# Fitting a nanobody to a helical kinase surface

## The starting pose

The target is a deoxynucleoside kinase from Capnocytophaga, or possibly one domain of it. The binder is a nanobody of 122 residues, numbered sequentially along the chain shown. All the structures and binding outcomes described here were computed; none was measured at the bench.

Target sequence: MEEFVKLVEHILYMENFNTAITPDLKQKFIELNRTYGNNVPDKYKADVNRLYNSFRDKQSVEVDSNAYAVS

Starting nanobody sequence: QVQLVESGGGSVQPGESLRLSCQASGRSLSNMVMAWYRQAPGKQRELVARIFPLGVIEYGDSAWGRFTISRDNTRNTVYLQMTSLNVEDTAVYYCNGVTRVRTGGTTFRSYWGRGTQVTVSS

This is the structural model for those sequences.
């Protein structure tokens, strides 16, 4: 849990400075989210949900060249 | 409140090295984004280096290959190691810290030191 929360905060800092979020960090977020995402403290839930949808939607578009919207 | 105090500035000759320090008080640096900026007379303030809490580093164009940012959380201090200095590096160097103020949004607070002068001349 502590590792996941620190990663979420780190990504939010990177977004503030328009720093590119590397594929390795996106993958780590997805992996930790599977384990901890449902139990993250309430103050992080909105950020976690937004990041998950952002990373998943971008990945879905890259795989499907005629992409449709996915939540 | 966070206070940032720079030190280690001074006058050096071209080709020499300096190490700048920025000590924070009031908050641990471990969860902050720390950076060094510089401003030469008549120029805009520019990023020199930035270090994120988990160790991601960004360097400004002017610092690439010559300057290294690092953090010592046990001393609550951020460093800028400068090597191969030249006259174009003459500037006031500022320590900057950014912290997240609230969760559930993107509210950030920025803190600045007063700066330390670096002068490179022959």
């Amino acid at each position: 849990m502590e590792e996941f929360v620190k990663l979420v905060e780190h990504i939010l800092y990177m977004e503030n400075f328009n720093t590119a979020i590397t594929p390795d960090l996106k993958q780590k977020f997805i992996e930790l989210n599977r384990t901890y995402g449902n139990n993250v403290p309430d103050k992080y839930k909105a950020d976690v949900n937004r990041l998950y949808n952002s990373f998943r939607d971008k990945q879905s578009v890259e795989v499907d060249s005629n992409a449709y919207a996915v939540s | 409140q966070v206070q940032l105090v720079e030190s280690g500035g001074g006058s050096v000759q071209p080709g020499e090295s300096l190490r700048l320090s920025c000590q924070a008080s009031g908050r641990s640096l471990s969860n902050m984004v720390m950076a060094w900026y510089r401003q030469a007379p008549g120029k805009q303030r520019e990023l020199v280096a930035r270090i994120f809490p988990l160790g991601v580093i960004e360097y400004g164009d002017s610092a690439w290959g010559r300057f290294t940012i690092s953090r010592d959380n046990t001393r609550n201090t951020v460093y800028l190691q400068m090597t191969s200095l030249n006259v174009e590096d003459t500037a006031v160097y500022y320590c900057n810290g950014v912290t997240r103020v609230r969760t559930g949004g993107t509210t950030f607070r920025s803190y600045w030191g007063r700066g330390t002068q670096v002068t490179v001349s022959s």

The nanobody sat mainly on target helices, with all three CDRs in contact. In CDR1, the backbone of Asn31 hydrogen-bonded to target Tyr13, and Val33 rested against target Tyr13 and Phe17. In CDR2, Arg50 lay on target Phe17, while Phe52 spanned target His10, Tyr13, Met14 and Phe17. Pro53, Leu54 and Val56 covered the area around target His10, and Glu58 hydrogen-bonded to target Thr19. In CDR3, Val98 met target Phe17, Arg100 formed a salt bridge with target Asp47, Thr103 lay against target Lys43 and Tyr44, and Phe108 covered target Tyr13 and Asn16.

Each variant below was built on the best design so far, called the template. Edits were carried forward only when the variant was predicted to bind better than that template.

## CDR1 and the middle of CDR3

The first variant combined M32G, T99I and R100V. Met32 and Thr99 made only slight contact with target Tyr13. Arg100 did more: it touched target Leu12 and Tyr13, hydrogen-bonded to Tyr13 through its backbone, and paired with target Asp47. The variant is expected to be a stronger binder, so all three edits entered the template. Val100 kept the backbone bond and rested on target Glu9 and Tyr13. The binder's Arg102 now formed the salt bridge with Asp47, hydrogen-bonded to the backbone of target Lys43 and lay on target Tyr44. This replacement charge pairing may have offset the loss of Arg100, though the three edits cannot be separated.

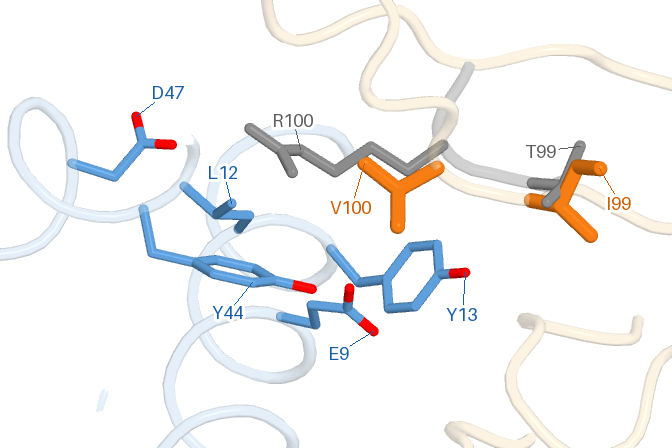
Close-up of R100V and T99I near target Glu9, Leu12, Tyr13, Tyr44 and Asp47, with old side chains gray, new ones orange and target residues blue. In every panel, a dashed line is a polar contact in that particular model; a bond that most other predictions lack is treated as absent in the text.

The next variant carried N31G alone. Asn31 touched the target through its backbone, which hydrogen-bonded to target Tyr13. Predicted binding was essentially unchanged, and the template kept Asn31. Gly31 made the same backbone bond, which suggests that the Asn side chain contributed little here.

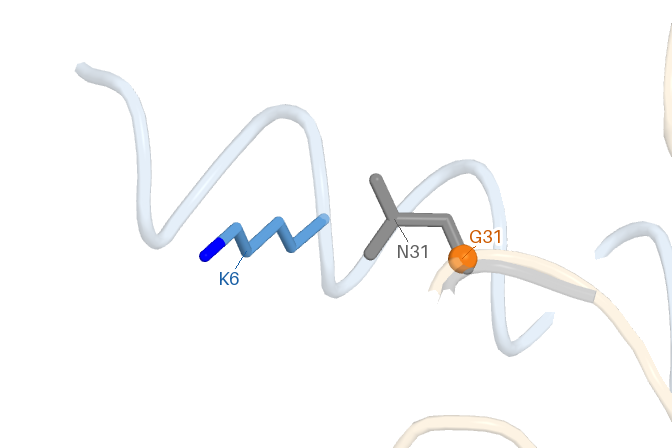
Close-up of N31G, with target Lys6 drawn.

## The CDR2 ridge and its CDR3 neighbors

Three edits came together next: L54Y, I99Y and V100K. Leu54 lay on target His10 and hydrogen-bonded to it through its backbone; Ile99 grazed target Tyr13; Val100 touched target Glu9 and Tyr13 and held its backbone bond to Tyr13. Predicted affinity decreased sharply, and none of the edits was kept. The model gave no reliable placement for the variant, so its new contacts cannot be read. Added bulk and a buried charge are possible causes, but the trio does not show which edit mattered.

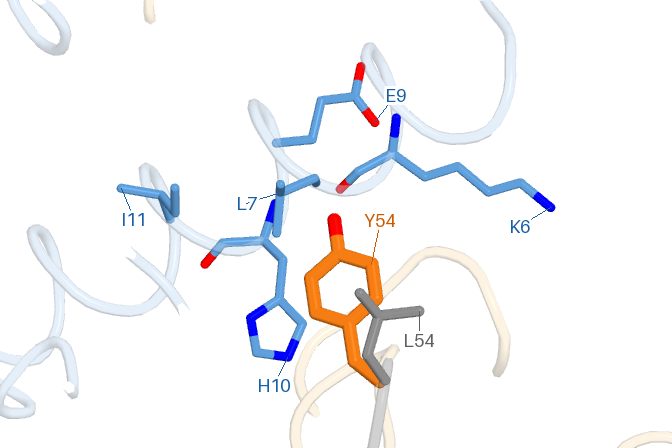
Close-up of L54Y, the variant laid onto the earlier design's pose, with target Lys6, Leu7, Glu9, His10 and Ile11.

R50Q was then tried alone. Arg50, in CDR2, lay against the aromatic ring of target Phe17. The edit is predicted to weaken binding severely, and the template kept Arg50. No dependable pose emerged. Gln is shorter and uncharged, so it probably cannot replace the broad, cationic contact that Arg makes with an aromatic ring.

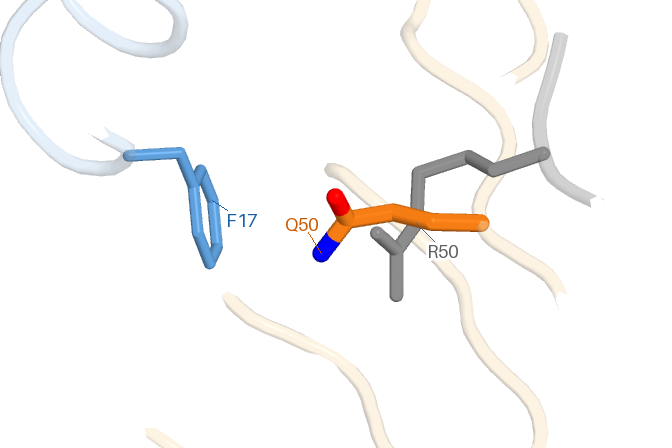
Close-up of R50Q beside target Phe17.

Another CDR3 variant joined V98T, T106N and F108L. Val98 rested on target Phe17, Thr106 lay at the margin of target Leu12 and Asp47, and Phe108 covered target Leu12, Tyr13 and Asn16. This variant is expected to be a weaker binder, and the template stood. Thr98 still met Phe17, but Leu108 no longer reached Leu12, and Arg102 lost its contacts with Lys43, Tyr44 and Asp47. The lost polar contacts fit the decline, although no single edit can be blamed.

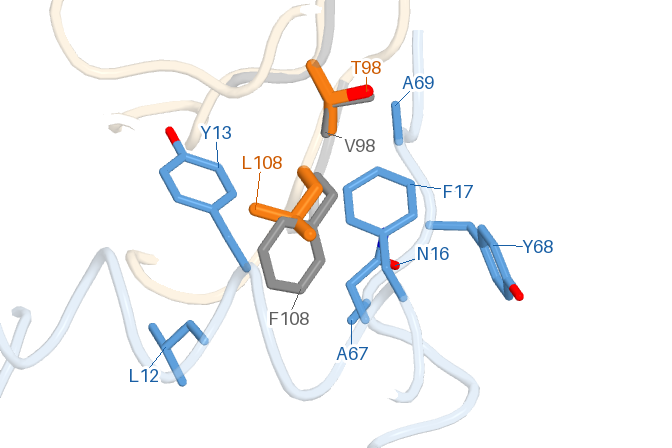
Close-up of F108L and V98T, the old binder laid onto the new pose, with target Leu12, Tyr13, Asn16, Phe17, Ala67, Tyr68 and Ala69.

R50Q returned in a pair with F108V. The residues replaced were Arg50, on target Phe17, and Phe108, on target Leu12, Tyr13 and Asn16. Predicted binding was greatly reduced, so both original residues stayed. The model again found no convincing arrangement. R50Q had already given a large predicted loss by itself, so this pair says little about the smaller, non-aromatic Val108.

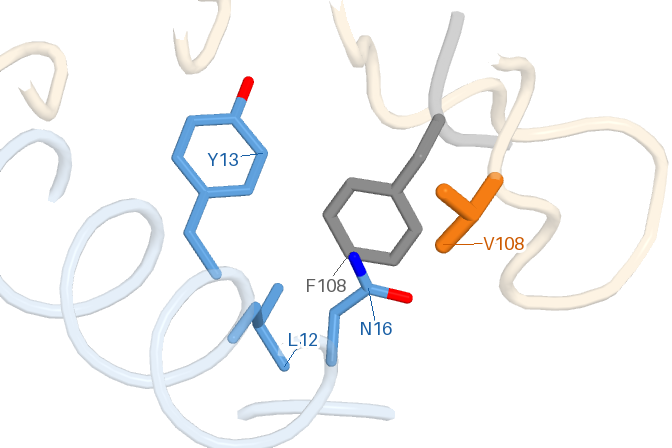
Close-up of F108V near target Leu12, Tyr13 and Asn16.

R50K tested a gentler change at the same CDR2 position, again replacing the Arg that lay on target Phe17. Predicted affinity decreased, though less drastically than with Gln, and Arg50 remained. The pose was too uncertain to show where Lys50 went. Lys keeps the positive charge but lacks Arg's flat, broad end group, so charge alone may not be enough beside Phe17.

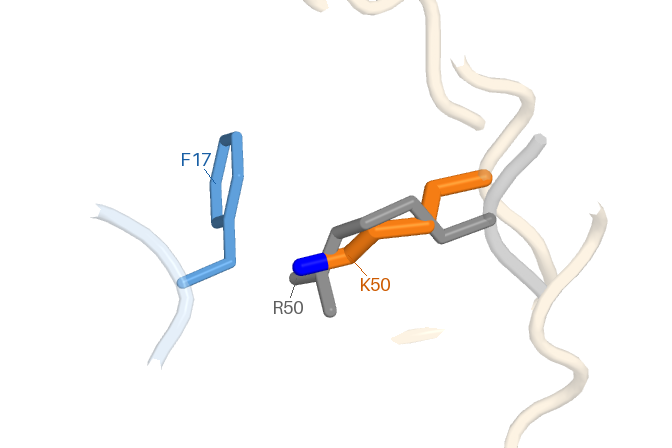
Close-up of R50K beside target Phe17.

The next pair was L54T with E58N. Leu54 touched target His10 and hydrogen-bonded to it through its backbone, while Glu58 both touched and hydrogen-bonded to target Thr19. The pair is predicted to weaken binding, and neither edit was adopted. Thr54 kept contact with His10 but lost the backbone bond; Asn58 kept its hydrogen bond but lost the broader contact with Thr19. Pro53 also left His10, while Arg102 gained contact with Lys43. The smaller side chains probably left this edge less well covered.

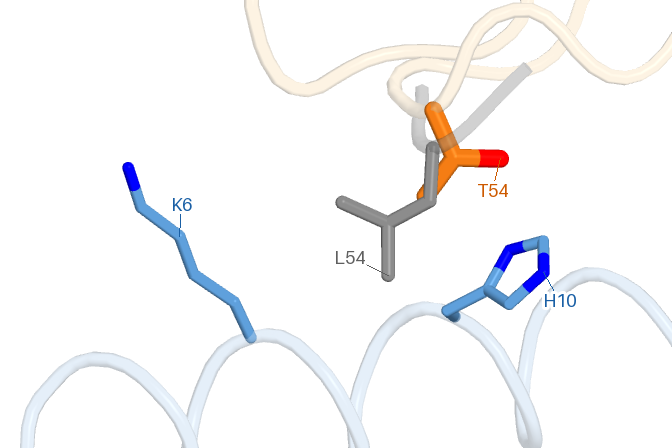
Close-up of L54T near target Lys6 and His10.

F52T was paired with F108L. Phe52 made the widest CDR2 contact, touching target His10, Tyr13, Met14, Phe17 and Thr19, and Phe108 covered target Leu12, Tyr13 and Asn16. The variant is expected to be a much weaker binder, and the template was unchanged. It had no trustworthy pose. Losing two aromatic side chains from a largely aromatic and hydrophobic patch is a plausible cause, but the edits were not tested separately.

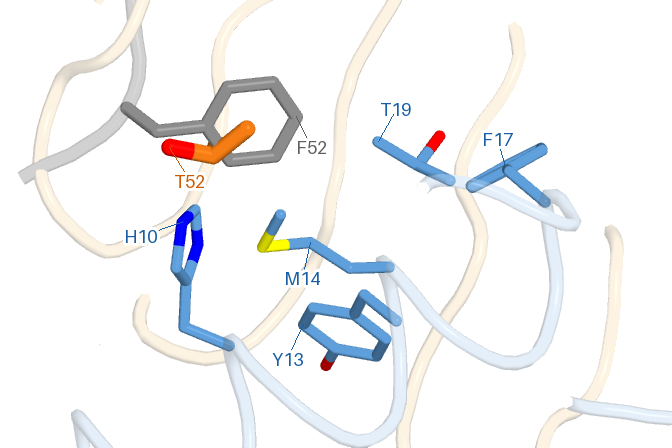
Close-up of F52T near target His10, Tyr13, Met14, Phe17 and Thr19.

## Val33, at the base of CDR1

V33I was a small enlargement. Val33 sat against target Tyr13 and Phe17. Predicted affinity decreased greatly, and Val33 stayed. The model could not place the variant with confidence. Because Ile is as hydrophobic as Val, its extra size is the likelier problem.

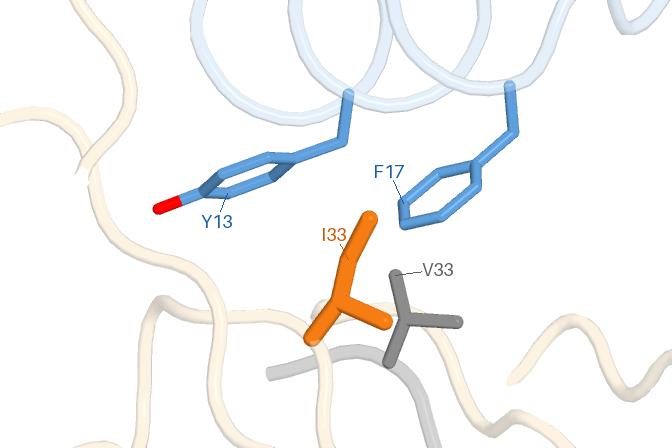
Close-up of V33I near target Tyr13 and Phe17.

V33W made a much larger change at the same contact with target Tyr13 and Phe17. It too is predicted to weaken binding severely, and Val33 was retained. Again no clear pose resulted. Trp is far bulkier than Val, which fits the idea that this spot has little spare room.

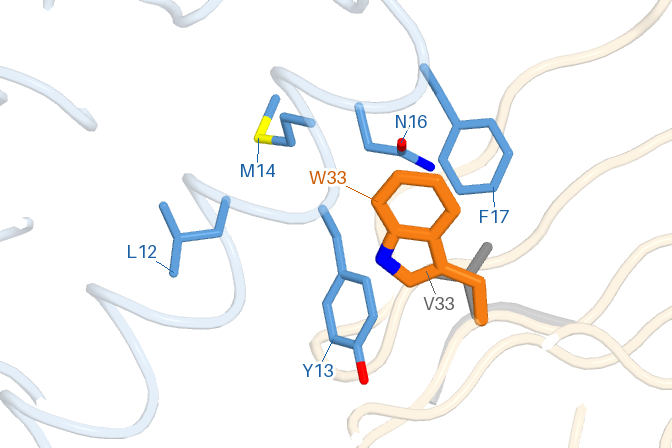
Close-up of V33W, the variant laid onto the earlier design's pose, with target Leu12, Tyr13, Met14, Asn16 and Phe17.

## The outer edges of CDR2 and CDR3

L54Y appeared again, now with T106A. Leu54 rested on target His10 and made its backbone bond there; Thr106 lay close to target Leu12 and Asp47 without strong contact. Predicted binding was reduced, and neither edit was kept. The pose was unreliable, so the contacts do not reveal whether Tyr54, Ala106 or both were responsible.

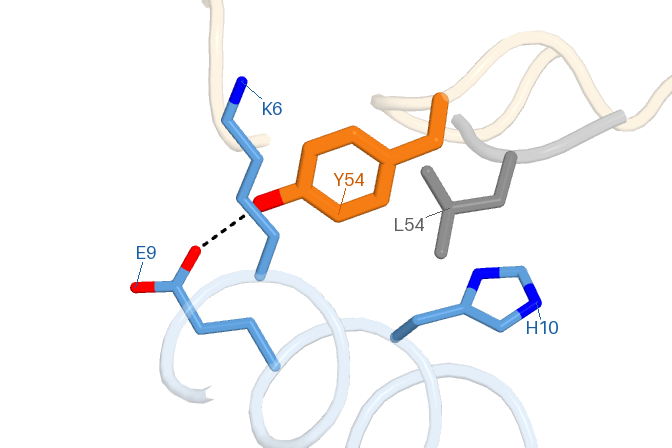
Close-up of L54Y near target Lys6, Glu9 and His10.

V56Y and R102L were then combined. Val56 touched target His10. Arg102 formed the salt bridge with target Asp47, the hydrogen bond to the backbone of Lys43 and the contact with Tyr44. Predicted affinity increased by a large margin, and both edits joined the template. Tyr56 reached target Thr19, while Leu102 lay on Lys43 and Tyr44. Hydrophobic cover over Tyr44 may be worth more than the lost charge pairing, but the share owed to each edit is unknown.

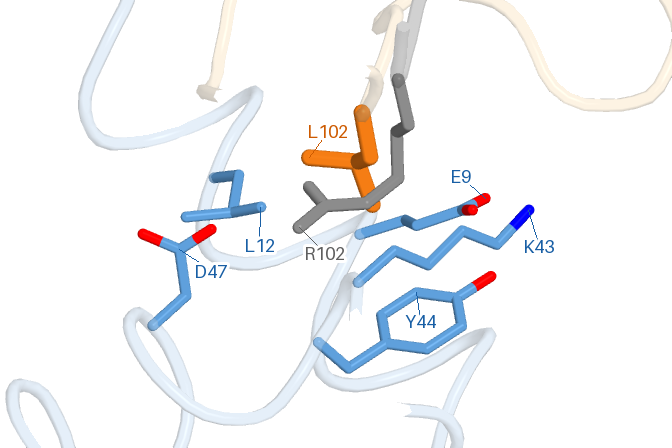
Close-up of R102L near target Glu9, Leu12, Lys43, Tyr44 and Asp47.

Three CDR3 edits followed: V100Y, L102F and F108H. Val100 touched target Glu9 and Tyr13, with a backbone bond to Tyr13; Leu102 covered target Lys43 and Tyr44; Phe108 met target Leu12, Tyr13 and Asn16. The variant is expected to be a far weaker binder, so the template kept all three residues. Tyr100 retained the backbone bond and moved from Glu9 to Leu12, His108 lost Leu12, and Phe102 had no lasting contact with the target. The loss of cover over Lys43 and Tyr44 may have contributed.

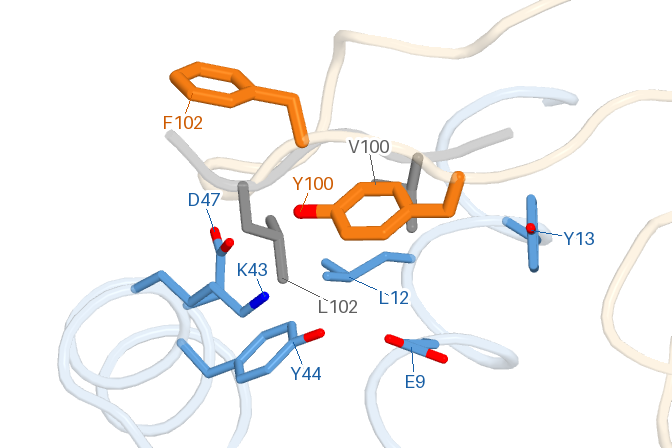
Close-up of V100Y and L102F near target Glu9, Leu12, Tyr13, Lys43, Tyr44 and Asp47.

## Beside the contact surface, and Thr106

L29F changed a CDR1 residue that had no consistent contact with the target. Predicted binding was improved, and Phe29 entered the template. It made no steady target contact either, so the contacts do not explain the gain. An indirect effect on the loop is possible but was not shown.

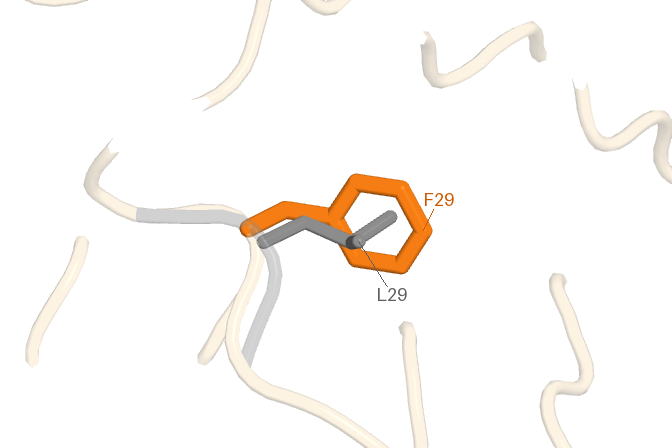
Close-up of L29F, with no target residue close enough to be drawn.

T106I replaced a CDR3 residue that, in the current template, hydrogen-bonded to target Asp47. Predicted affinity decreased, and Thr106 was kept. Ile106 instead lay on target Leu12 and Tyr44, and Glu58 lost its broader contact with Thr19 while keeping its hydrogen bond. Ile cannot make a side-chain hydrogen bond, so Asp47 was probably left without a polar partner.

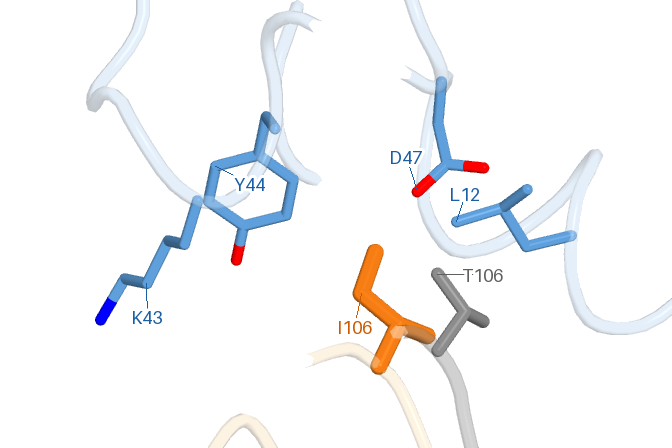
Close-up of T106I near target Leu12, Lys43, Tyr44 and Asp47.

The best design overall was therefore the L29F variant, which also carried M32G, T99I, R100V, V56Y and R102L. It is predicted to bind far better than the starting design, with moderate confidence in its modelled interface.

Final nanobody sequence: QVQLVESGGGSVQPGESLRLSCQASGRSFSNGVMAWYRQAPGKQRELVARIFPLGYIEYGDSAWGRFTISRDNTRNTVYLQMTSLNVEDTAVYYCNGVIVVLTGGTTFRSYWGRGTQVTVSS

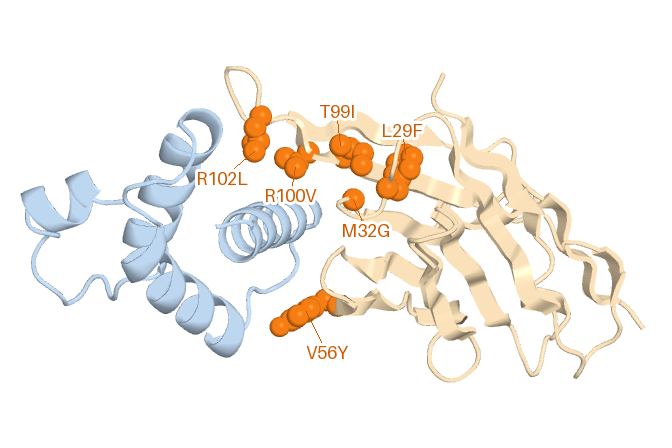
The whole final complex, with the target pale blue, the binder pale orange and the side chains that differ from the start shown as orange spheres.

## What this target wants from a binder

The predictions favor a snug, largely hydrophobic surface over target Tyr13 and Phe17, with polar contacts at its edges. The clearest lessons come from single edits. Position 33 needs a compact hydrophobic residue: Val was favored over both Ile and Trp. Position 50 needs Arg on Phe17, since Lys lost ground and Gln lost more. Position 106 favors Thr, which can bond to Asp47, over Ile. At position 31 the backbone does the work, so Gly served about as well as Asn. Phe at position 29 helped without touching the target.

Other lessons are less certain because edits were combined. Phe52 and Phe108 appear worth keeping as broad aromatic cover, and every variant that replaced either one was predicted to be worse. Leu54 and Glu58 look suited to the His10 and Thr19 edge. Val100, Tyr56 and Leu102 came in with favorable groups, and Leu102 suggests that a salt bridge to Asp47 is not essential when Lys43 and Tyr44 are well covered.

The predictions advise against adding bulk at position 33 or giving up Arg50. They also urge caution about trimming the aromatic residues or placing Tyr at position 54.